# Side-chain swaps in a minibinder against a peptidase S24/S26A/S26B/S26C domain-containing protein

The target is a peptidase S24/S26A/S26B/S26C domain-containing protein from the Microgenomates group.

Target sequence: MFLSLLKVKGHSMEPMMKNGSFFMASSIPFWFAEPKKGDVILFGAEGKNIVKKIVKIQNRKYFIEGENRLDSKRFAPIGKKDIAGKIIFKF

Starting binder sequence: MSKLEREAAQVIRDIKDIVEDEDNPPEYAEKILNKVIRELKKLEKQIKKVKGKNKKKKKRKYLRIIRTIIRKVKKLLKKLKKKKKKKKN

A model of the two together, with the target as the first chain:
């Protein structure tokens, strides 16, 4: 996806991104650089669009975590093709 | 209509919905539109940095579309400012 406007559902990215807030994601930044540690990304899992931060990259796998310490939900590392875009701004 | 054009149209509709939502204060909508314009201009600059003769057509296509989105969002901003001016008087 080239560019999308989306609404945050859930609390896993709080306080960085609050439930119900809007954000934009784009694949354009990843045309020029590989995803790196610290990037906040949108990826597909379980039929959902999910926002997380890349915390580690190893063997072409991206380890991802939420920003909310009260949310213990974790995902297995993902591949590059699972990454739909980079979060370019939040409201 | 291409996939890219459909995605652009959807983004424009989503932005328009934010502006037209009566629960959103005009100040909030204006802040969103200004931020959207700034970030889209950053993406335009990134697209301009694409190099290579074999990518010239693709670069041109994406530039045309991002500029169209920027233009449409600027129109929404102008309408919003006009609406605010009327209300103030």
């Amino acid at each position: 996806m080239f560019l999308s406007l989306l609404k945050v559902k859930g609390h896993s990215m709080e306080p960085m991104m609050k439930n119900g807030s809007f954000f934009m994601a784009s694949s354009i930044p990843f045309w020029f650089a590989e995803p790196k540690k610290g990037d906040v990304i949108l990826f597909g899992a379980e039929g959902k669009n999910i926002v997380k931060k890349i915390v580690k990259i190893q063997n072409r796998k991206y380890f991802i975590e939420g920003e909310n310490r009260l949310d213990s939900k974790r995902f297995a590392p993902i591949g590059k093709k699972d990454i739909a875009g980079k979060i370019i701004f939040k409201f | 209509m291409s996939k890219l054009e459909r995605e652009a149209a959807q983004v424009i509709r989503d932005i328009k919905d934010i502006v037209e939502d009566e629960d959103n204060p005009p100040e909030y909508a204006e802040k969103i539109l200004n931020k959207v314009i700034r970030e889209l201009k950053k993406l335009e600059k990134q697209i301009k940095k694409v190099k290579g003769k074999n990518k010239k057509k693709k670069k041109r296509k994406y530039l045309r579309i991002i500029r169209t989105i920027i233009r449409k969002v600027k129109k929404l901003l102008k309408k919003l400012k006009k609406k605010k001016k009327k209300k103030k008087n």

All structures and binding effects described here are computed, not measured.

## 1. p.Lys55Arg

The first candidate alters Lys55, a binder loop residue with no steady target contact. The p.Lys55Arg variant is predicted to bind about as strongly as the starting binder, which remains the working design. Arginine keeps the positive charge and likewise finds no lasting partner.

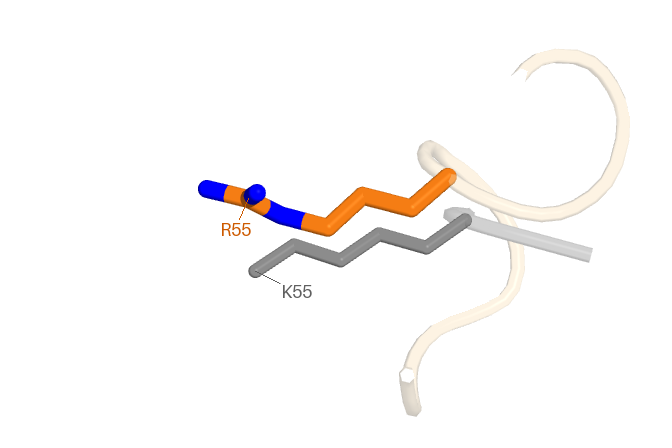
Close-up of p.Lys55Arg, with the old side chain gray and the new one orange; target residues, blue in these views, are too distant to appear. Here and below, any dashes link polar atoms that lie close in one sampled model; some don't hold up in repeat predictions, and the text doesn't count them.

## 2. p.Leu43Met

Leu43, in the binder's second helix, rests against target Ile28, Pro29 and Ile88. Swapping it for methionine has no appreciable predicted effect on binding and is not kept. Met43 retains only Ile28, which binder Tyr62 now also reaches. A flexible hydrophobic chain seems an adequate substitute for the branched one.

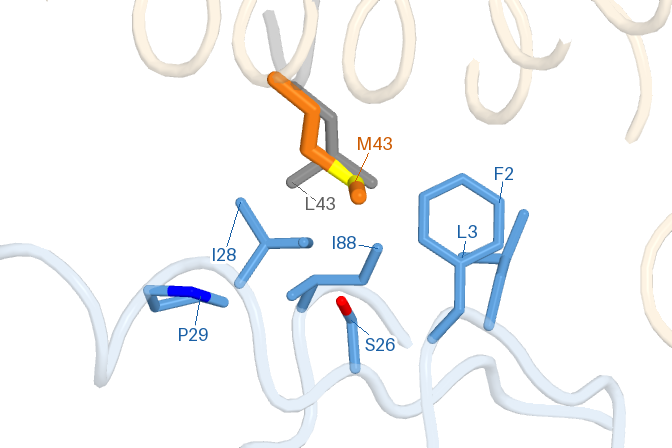
p.Leu43Met with target Phe2, Leu3, Ser26, Ile28, Pro29 and Ile88.

## 3. p.Gln46Leu/p.Tyr62Phe

Binder Gln46, in the second helix, touches target Phe32, while Tyr62, in the third, meets target Phe2 and Trp31. Relative to the working design, the paired swap scarcely alters the predicted association and is set aside. Leu46 extends to Ile28 and Pro29 as well as Phe32. Phe62 keeps both aromatic partners, suggesting that these contacts depend on the ring more than the hydroxyl.

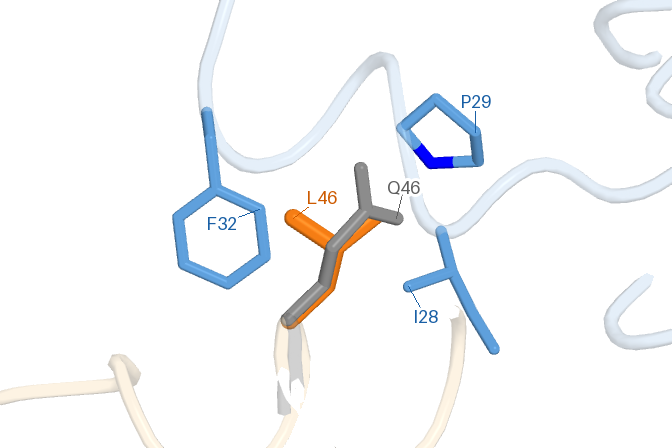
p.Gln46Leu with target Ile28, Pro29 and Phe32.

## 4. p.Ile32Trp

Ile32 of the binder's second helix lies against target Phe91. The p.Ile32Trp variant is predicted to bind much like the working design, which stays unchanged. The larger indole ring spans target Leu5 and Phe91, so there appears to be room here, but filling it brings no evident benefit.

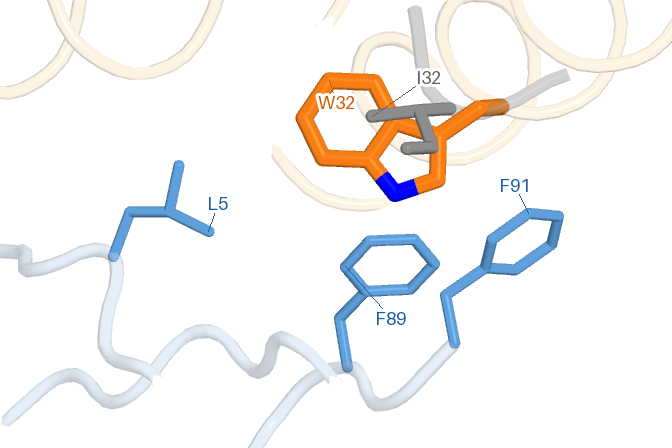
p.Ile32Trp with target Leu5, Phe89 and Phe91.

## 5. p.Ile47Tyr

Binder Ile47, late in the second helix, contacts target Ile28. Tyrosine, when placed here, shifts predicted binding unfavorably and is rejected. Tyr47 reaches both Ile28 and Trp31, but binder Val11 loses target Leu3, and binder Ile65 and Ile69 lose target Phe2, although Ile66 gains it. The bulky ring may disturb how the helices sit around the target's N-terminus.

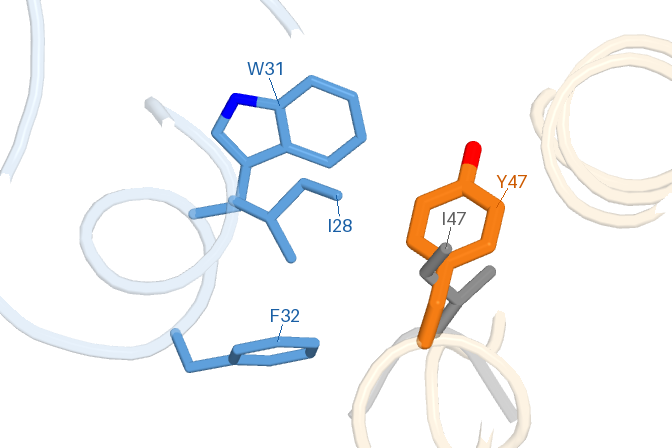
p.Ile47Tyr with target Ile28, Trp31 and Phe32.

## 6. p.Glu7Ile/p.Val11Tyr

In the binder's first helix, Glu7 hydrogen-bonds to the backbone of target Phe2, and Val11 sits against target Leu3. The p.Glu7Ile/p.Val11Tyr variant is predicted to bind less strongly and is discarded. The Ile7 side chain cannot hydrogen-bond and only grazes Leu3, while Tyr11 spreads along the target strand from Leu3 to Leu5. Either the lost polar contact or the added bulk could be responsible.

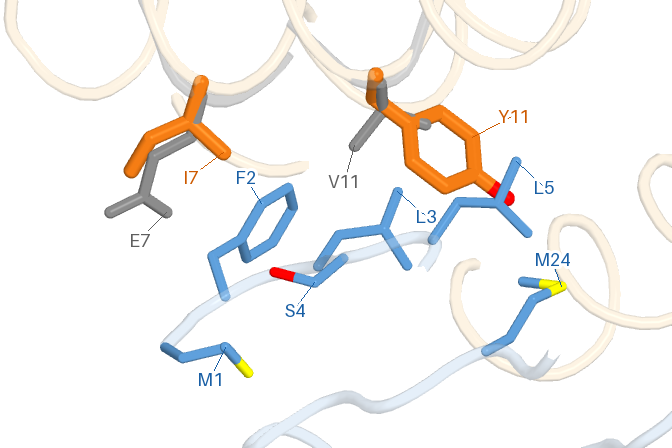
p.Glu7Ile/p.Val11Tyr with target Met1, Phe2, Leu3, Ser4, Leu5 and Met24.

## 7. p.Asp14Ile

Asp14, in the binder's first helix, places a charged group beside target Leu5. For isoleucine, the computed effect on binding is essentially neutral, and the working design stands. Ile14 contacts Leu5 and Phe22, and binder Val11 and Ile15 also settle against Leu5. The chemistry looks better matched, so the contacts do not explain the lack of gain.

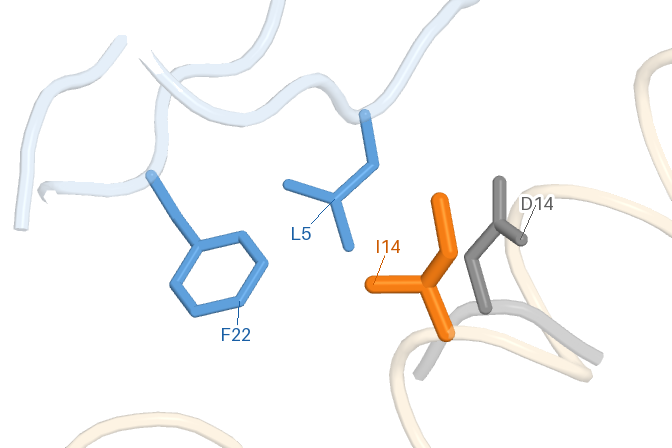
p.Asp14Ile with target Leu5 and Phe22.

## 8. p.Glu7Asp/p.Lys35Gln

This candidate shortens binder Glu7, the hydrogen-bond partner of target Phe2, and neutralizes second-helix Lys35, which leans on target Phe89. Together the swaps leave the modelled association about the same, and neither is retained. Asp7 touches Phe2 without the hydrogen bond, and Gln35 still meets Phe89. Neither that bond nor the lysine's charge appears indispensable.

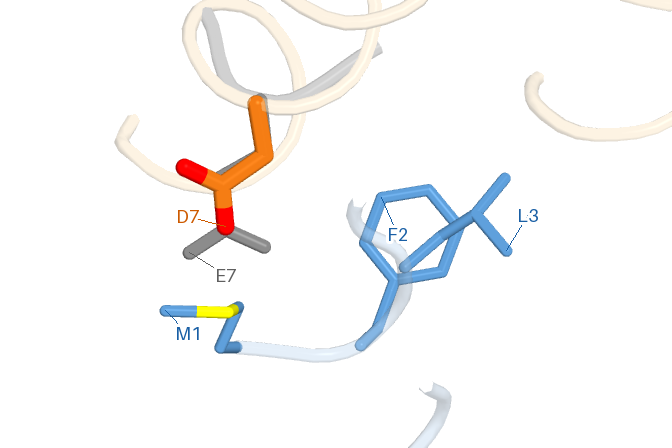
p.Glu7Asp with target Met1, Phe2 and Leu3.

## 9. p.Val36Ile/p.Glu39Val

Midway along the binder's second helix, Val36 contacts target Met24 and Phe89, and Glu39 also lies against Phe89. The p.Val36Ile/p.Glu39Val variant is a stronger predicted binder and becomes the working design.

Ile36 now meets target Phe91, while Val39 nestles among Met24, Ile88 and Phe89. Farther away, binder Lys49 and Lys58 reach target Phe32 and Trp31, respectively. Replacing a carboxylate with a nonpolar group plausibly suits these hydrophobic strands, since burying a charge costs its favorable contact with water. Neither swap is tested alone, however, so the credit belongs to the pair.

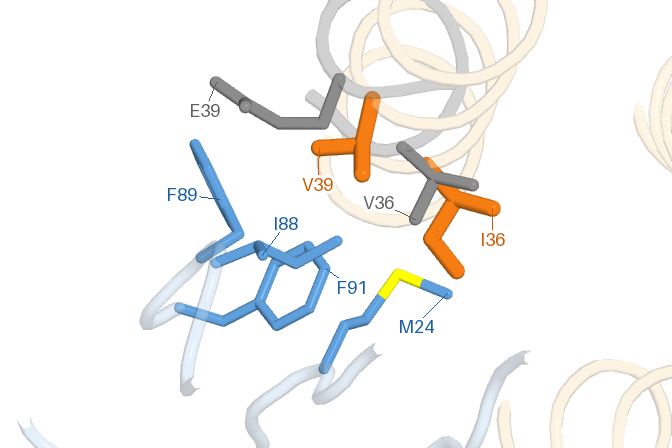
p.Val36Ile/p.Glu39Val with target Met24, Ile88, Phe89 and Phe91.

## 10. p.Gln46Leu

In the new working design, binder Gln46 only brushes target Ile28, Pro29 and Phe32. Leucine, when placed here, shifts predicted binding favorably and is carried forward.

Leu46 packs against Ile28 and Phe32, and binder Glu7, Ala8 and Ile69 gain packing contacts with target Phe2. A hydrocarbon side chain probably suits this nonpolar target helix better than an amide does. The same swap brought no gain in candidate 3, so its benefit may depend on Ile36 and Val39, or may have been offset there by p.Tyr62Phe.

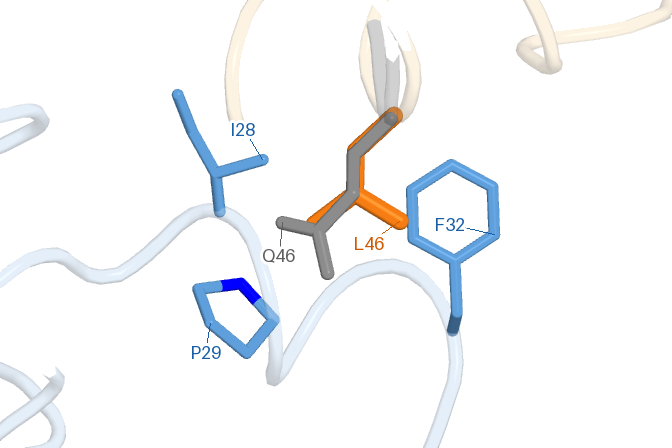
p.Gln46Leu with target Ile28, Pro29 and Phe32.

## 11. p.Lys55Arg

Binder Lys55 still lacks a steady partner on the target. The p.Lys55Arg variant is expected to bind about as strongly as the updated working design and is not adopted. Arg55 again makes no lasting contact, consistent with a position outside the interface.

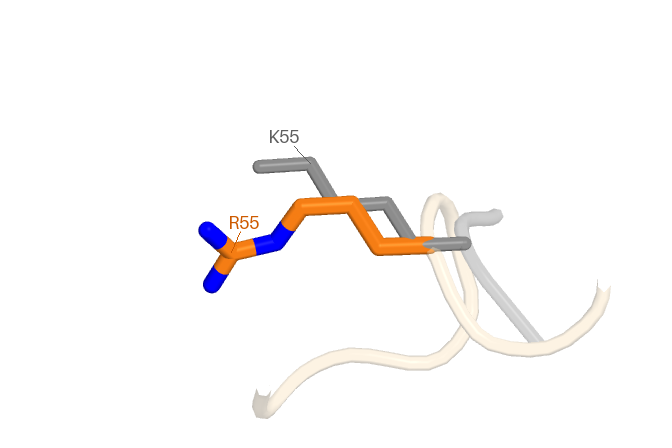
p.Lys55Arg, with no target residue near enough to be drawn.

## 12. p.Leu4Pro/p.Lys35Gly

Leu4, near the start of the binder's first helix, touches target Phe2, and binder Lys35 now covers target Phe89 and Phe91. The pair of swaps has little predicted effect and is not kept. Pro4 still touches Phe2, whereas Gly35 hardly reaches Phe89. Binder Ile36 picks up Phe89, perhaps compensating for the missing side chain.

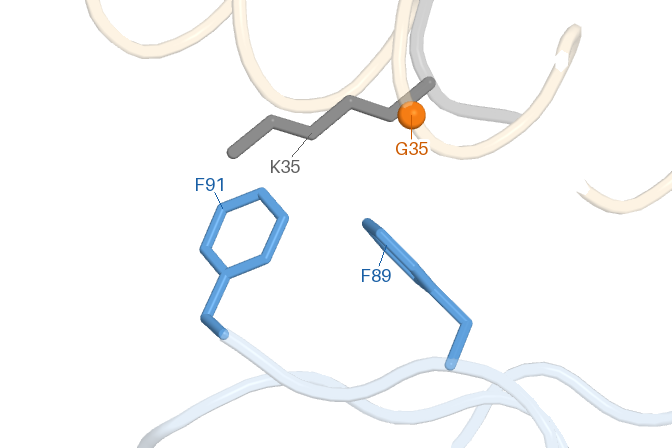
p.Lys35Gly with target Phe89 and Phe91.

## 13. p.Ile15Leu

Ile15, in the binder's first helix, makes only glancing contact with target Leu5. Relative to the working design, p.Ile15Leu weakens the predicted association and is dropped. Leu15 does engage Leu5, but binder Glu7 and Ala8 no longer pack against target Phe2, and Val39 loses target Met24. Moving the side-chain branch may disturb helix packing, though the same losses occur harmlessly in candidate 12 and cannot alone explain the result.

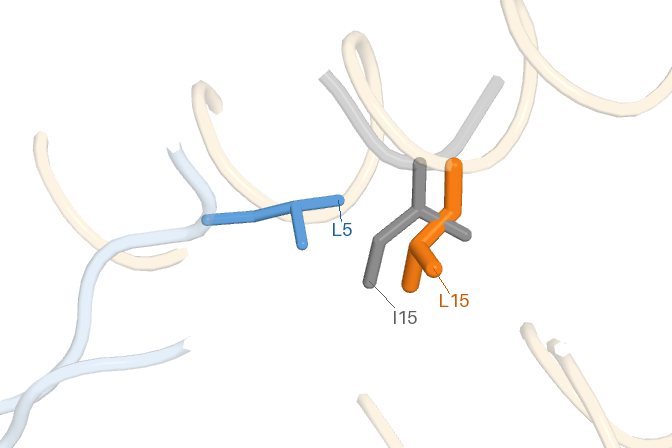
p.Ile15Leu with target Leu5.

## 14. p.Leu4Pro/p.Lys55Arg

These swaps alter binder Leu4, which touches target Phe2, and Lys55, which has no steady target contact. The variant is predicted to differ little in binding, and the working design is retained. Pro4 keeps Phe2, and Arg55 remains unengaged. Proline is probably tolerated because a helix's first turn has little need for the backbone NH that it lacks.

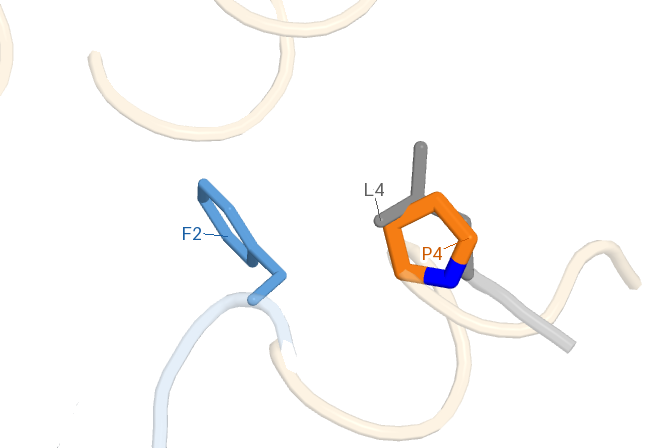
p.Leu4Pro with target Phe2.

## 15. p.Tyr28Trp/p.Lys35Gly

In the binder's second helix, Tyr28 skims target Phe22, and Lys35 lies over target Phe89 and Phe91. The two swaps leave predicted binding roughly where it was and are not carried forward. Trp28 and binder Ile18 meet Phe91, and binder Ile36 takes up Phe89, which Gly35 only grazes. Neighbors again appear able to cover for the lysine.

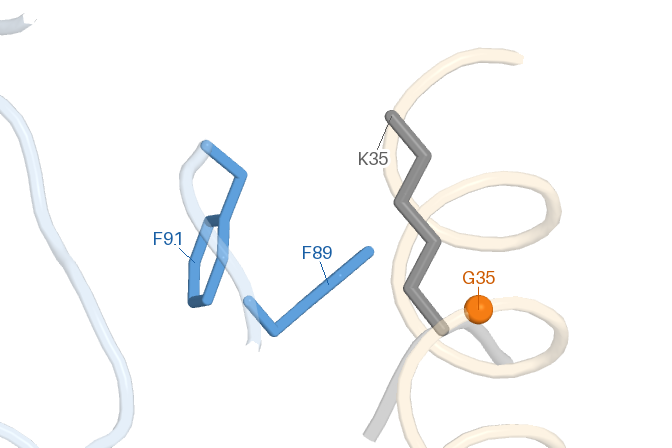
p.Lys35Gly with target Phe89 and Phe91.

## 16. p.Glu7Ile/p.Lys35Phe

Binder Glu7 lies against target Met1 and Phe2, hydrogen-bonding to the latter's backbone, while Lys35 contacts target Phe89 and Phe91. The p.Glu7Ile/p.Lys35Phe variant is predicted to bind more weakly and is rejected. Ile7 keeps only a nonpolar contact with Phe2. Phe35 meets target Phe89 and Lys90, and binder Ile32 and Ile36 both lose Phe91. The ring may crowd this patch, or isoleucine may suit the exposed target backbone poorly, as candidate 6 also hints. The two effects cannot be separated.

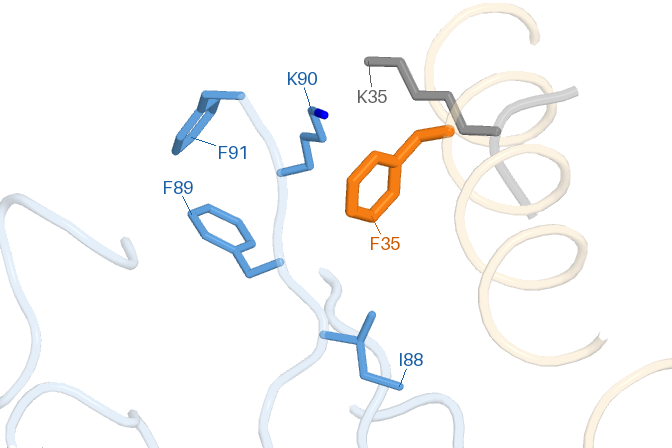
p.Lys35Phe with target Ile88, Phe89, Lys90 and Phe91.

## 17. p.Asp14Ile/p.Tyr28Trp

Binder Asp14 touches target Leu5, and binder Tyr28 lies just within reach of target Phe22. The computed effect of this pair on binding is negligible, and it is not kept. Ile14 adds Phe22 and Trp28 meets target Phe91, while binder Glu7 and Ala8 lose their packing at the target's N-terminus. As in candidates 7 and 15, extra nonpolar contact in this region does not seem to help.

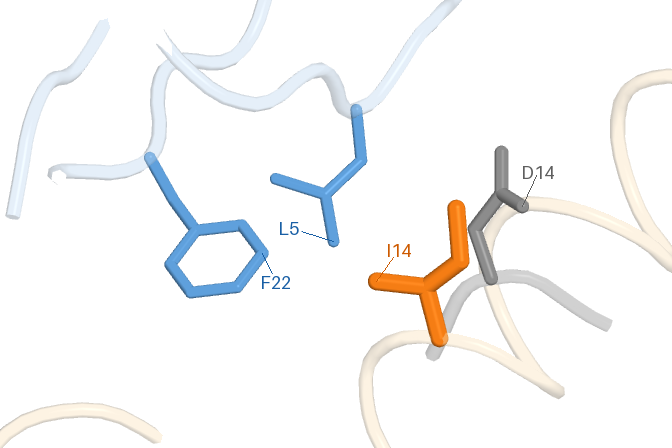
p.Asp14Ile with target Leu5 and Phe22.

## The final design and what the target favors

The best design is candidate 10, carrying p.Val36Ile/p.Glu39Val/p.Gln46Leu. It is predicted to bind far better than the starting binder, with a confidently modelled interface.

Final binder sequence: MSKLEREAAQVIRDIKDIVEDEDNPPEYAEKILNKIIRVLKKLEKLIKKVKGKNKKKKKRKYLRIIRTIIRKVKKLLKKLKKKKKKKKN

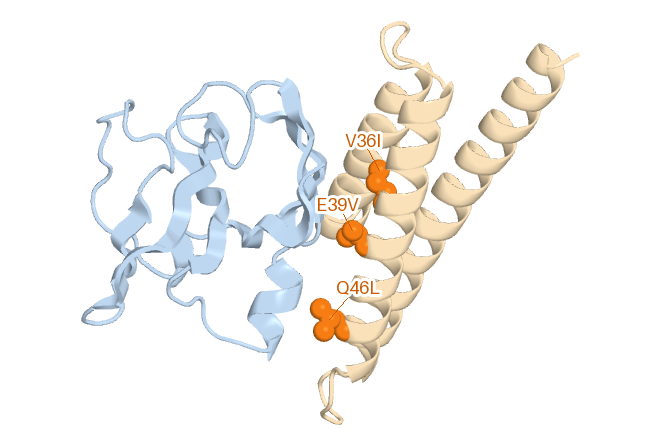
The whole final complex, with the target pale blue, the binder pale orange and the side chains that differ from the start as orange spheres.

The predictions favor medium-sized aliphatic side chains along the binder's second helix. Ile36 and Val39 together cover target Met24, Ile88, Phe89 and Phe91. Leu43, Leu46 and Ile47, followed by loop residue Val50, continue this nonpolar surface over the target helix bearing Ile28, Trp31 and Phe32. Methionine is also tolerated at position 43.

Target Phe2 is surrounded by binder Leu4, Glu7, Ala8, Tyr62, Ile65 and Ile69. This site is modelled to suit mostly nonpolar packing, with an aromatic ring at 62 and an acidic residue at 7 as the safer choice. Binder Val11, Asp14 and Ile18 line target Leu3, Leu5 and Phe22.

More hydrophobic contact is not enough in itself: isoleucine at 14 and tryptophan at 28 or 32 bring no predicted gain. The predictions argue against tyrosine at 47, leucine at 15, and isoleucine at 7 combined with either tyrosine at 11 or phenylalanine at 35. They favor replacing charged or polar groups where the second helix faces the target's hydrophobic surface, while keeping the replacements compact.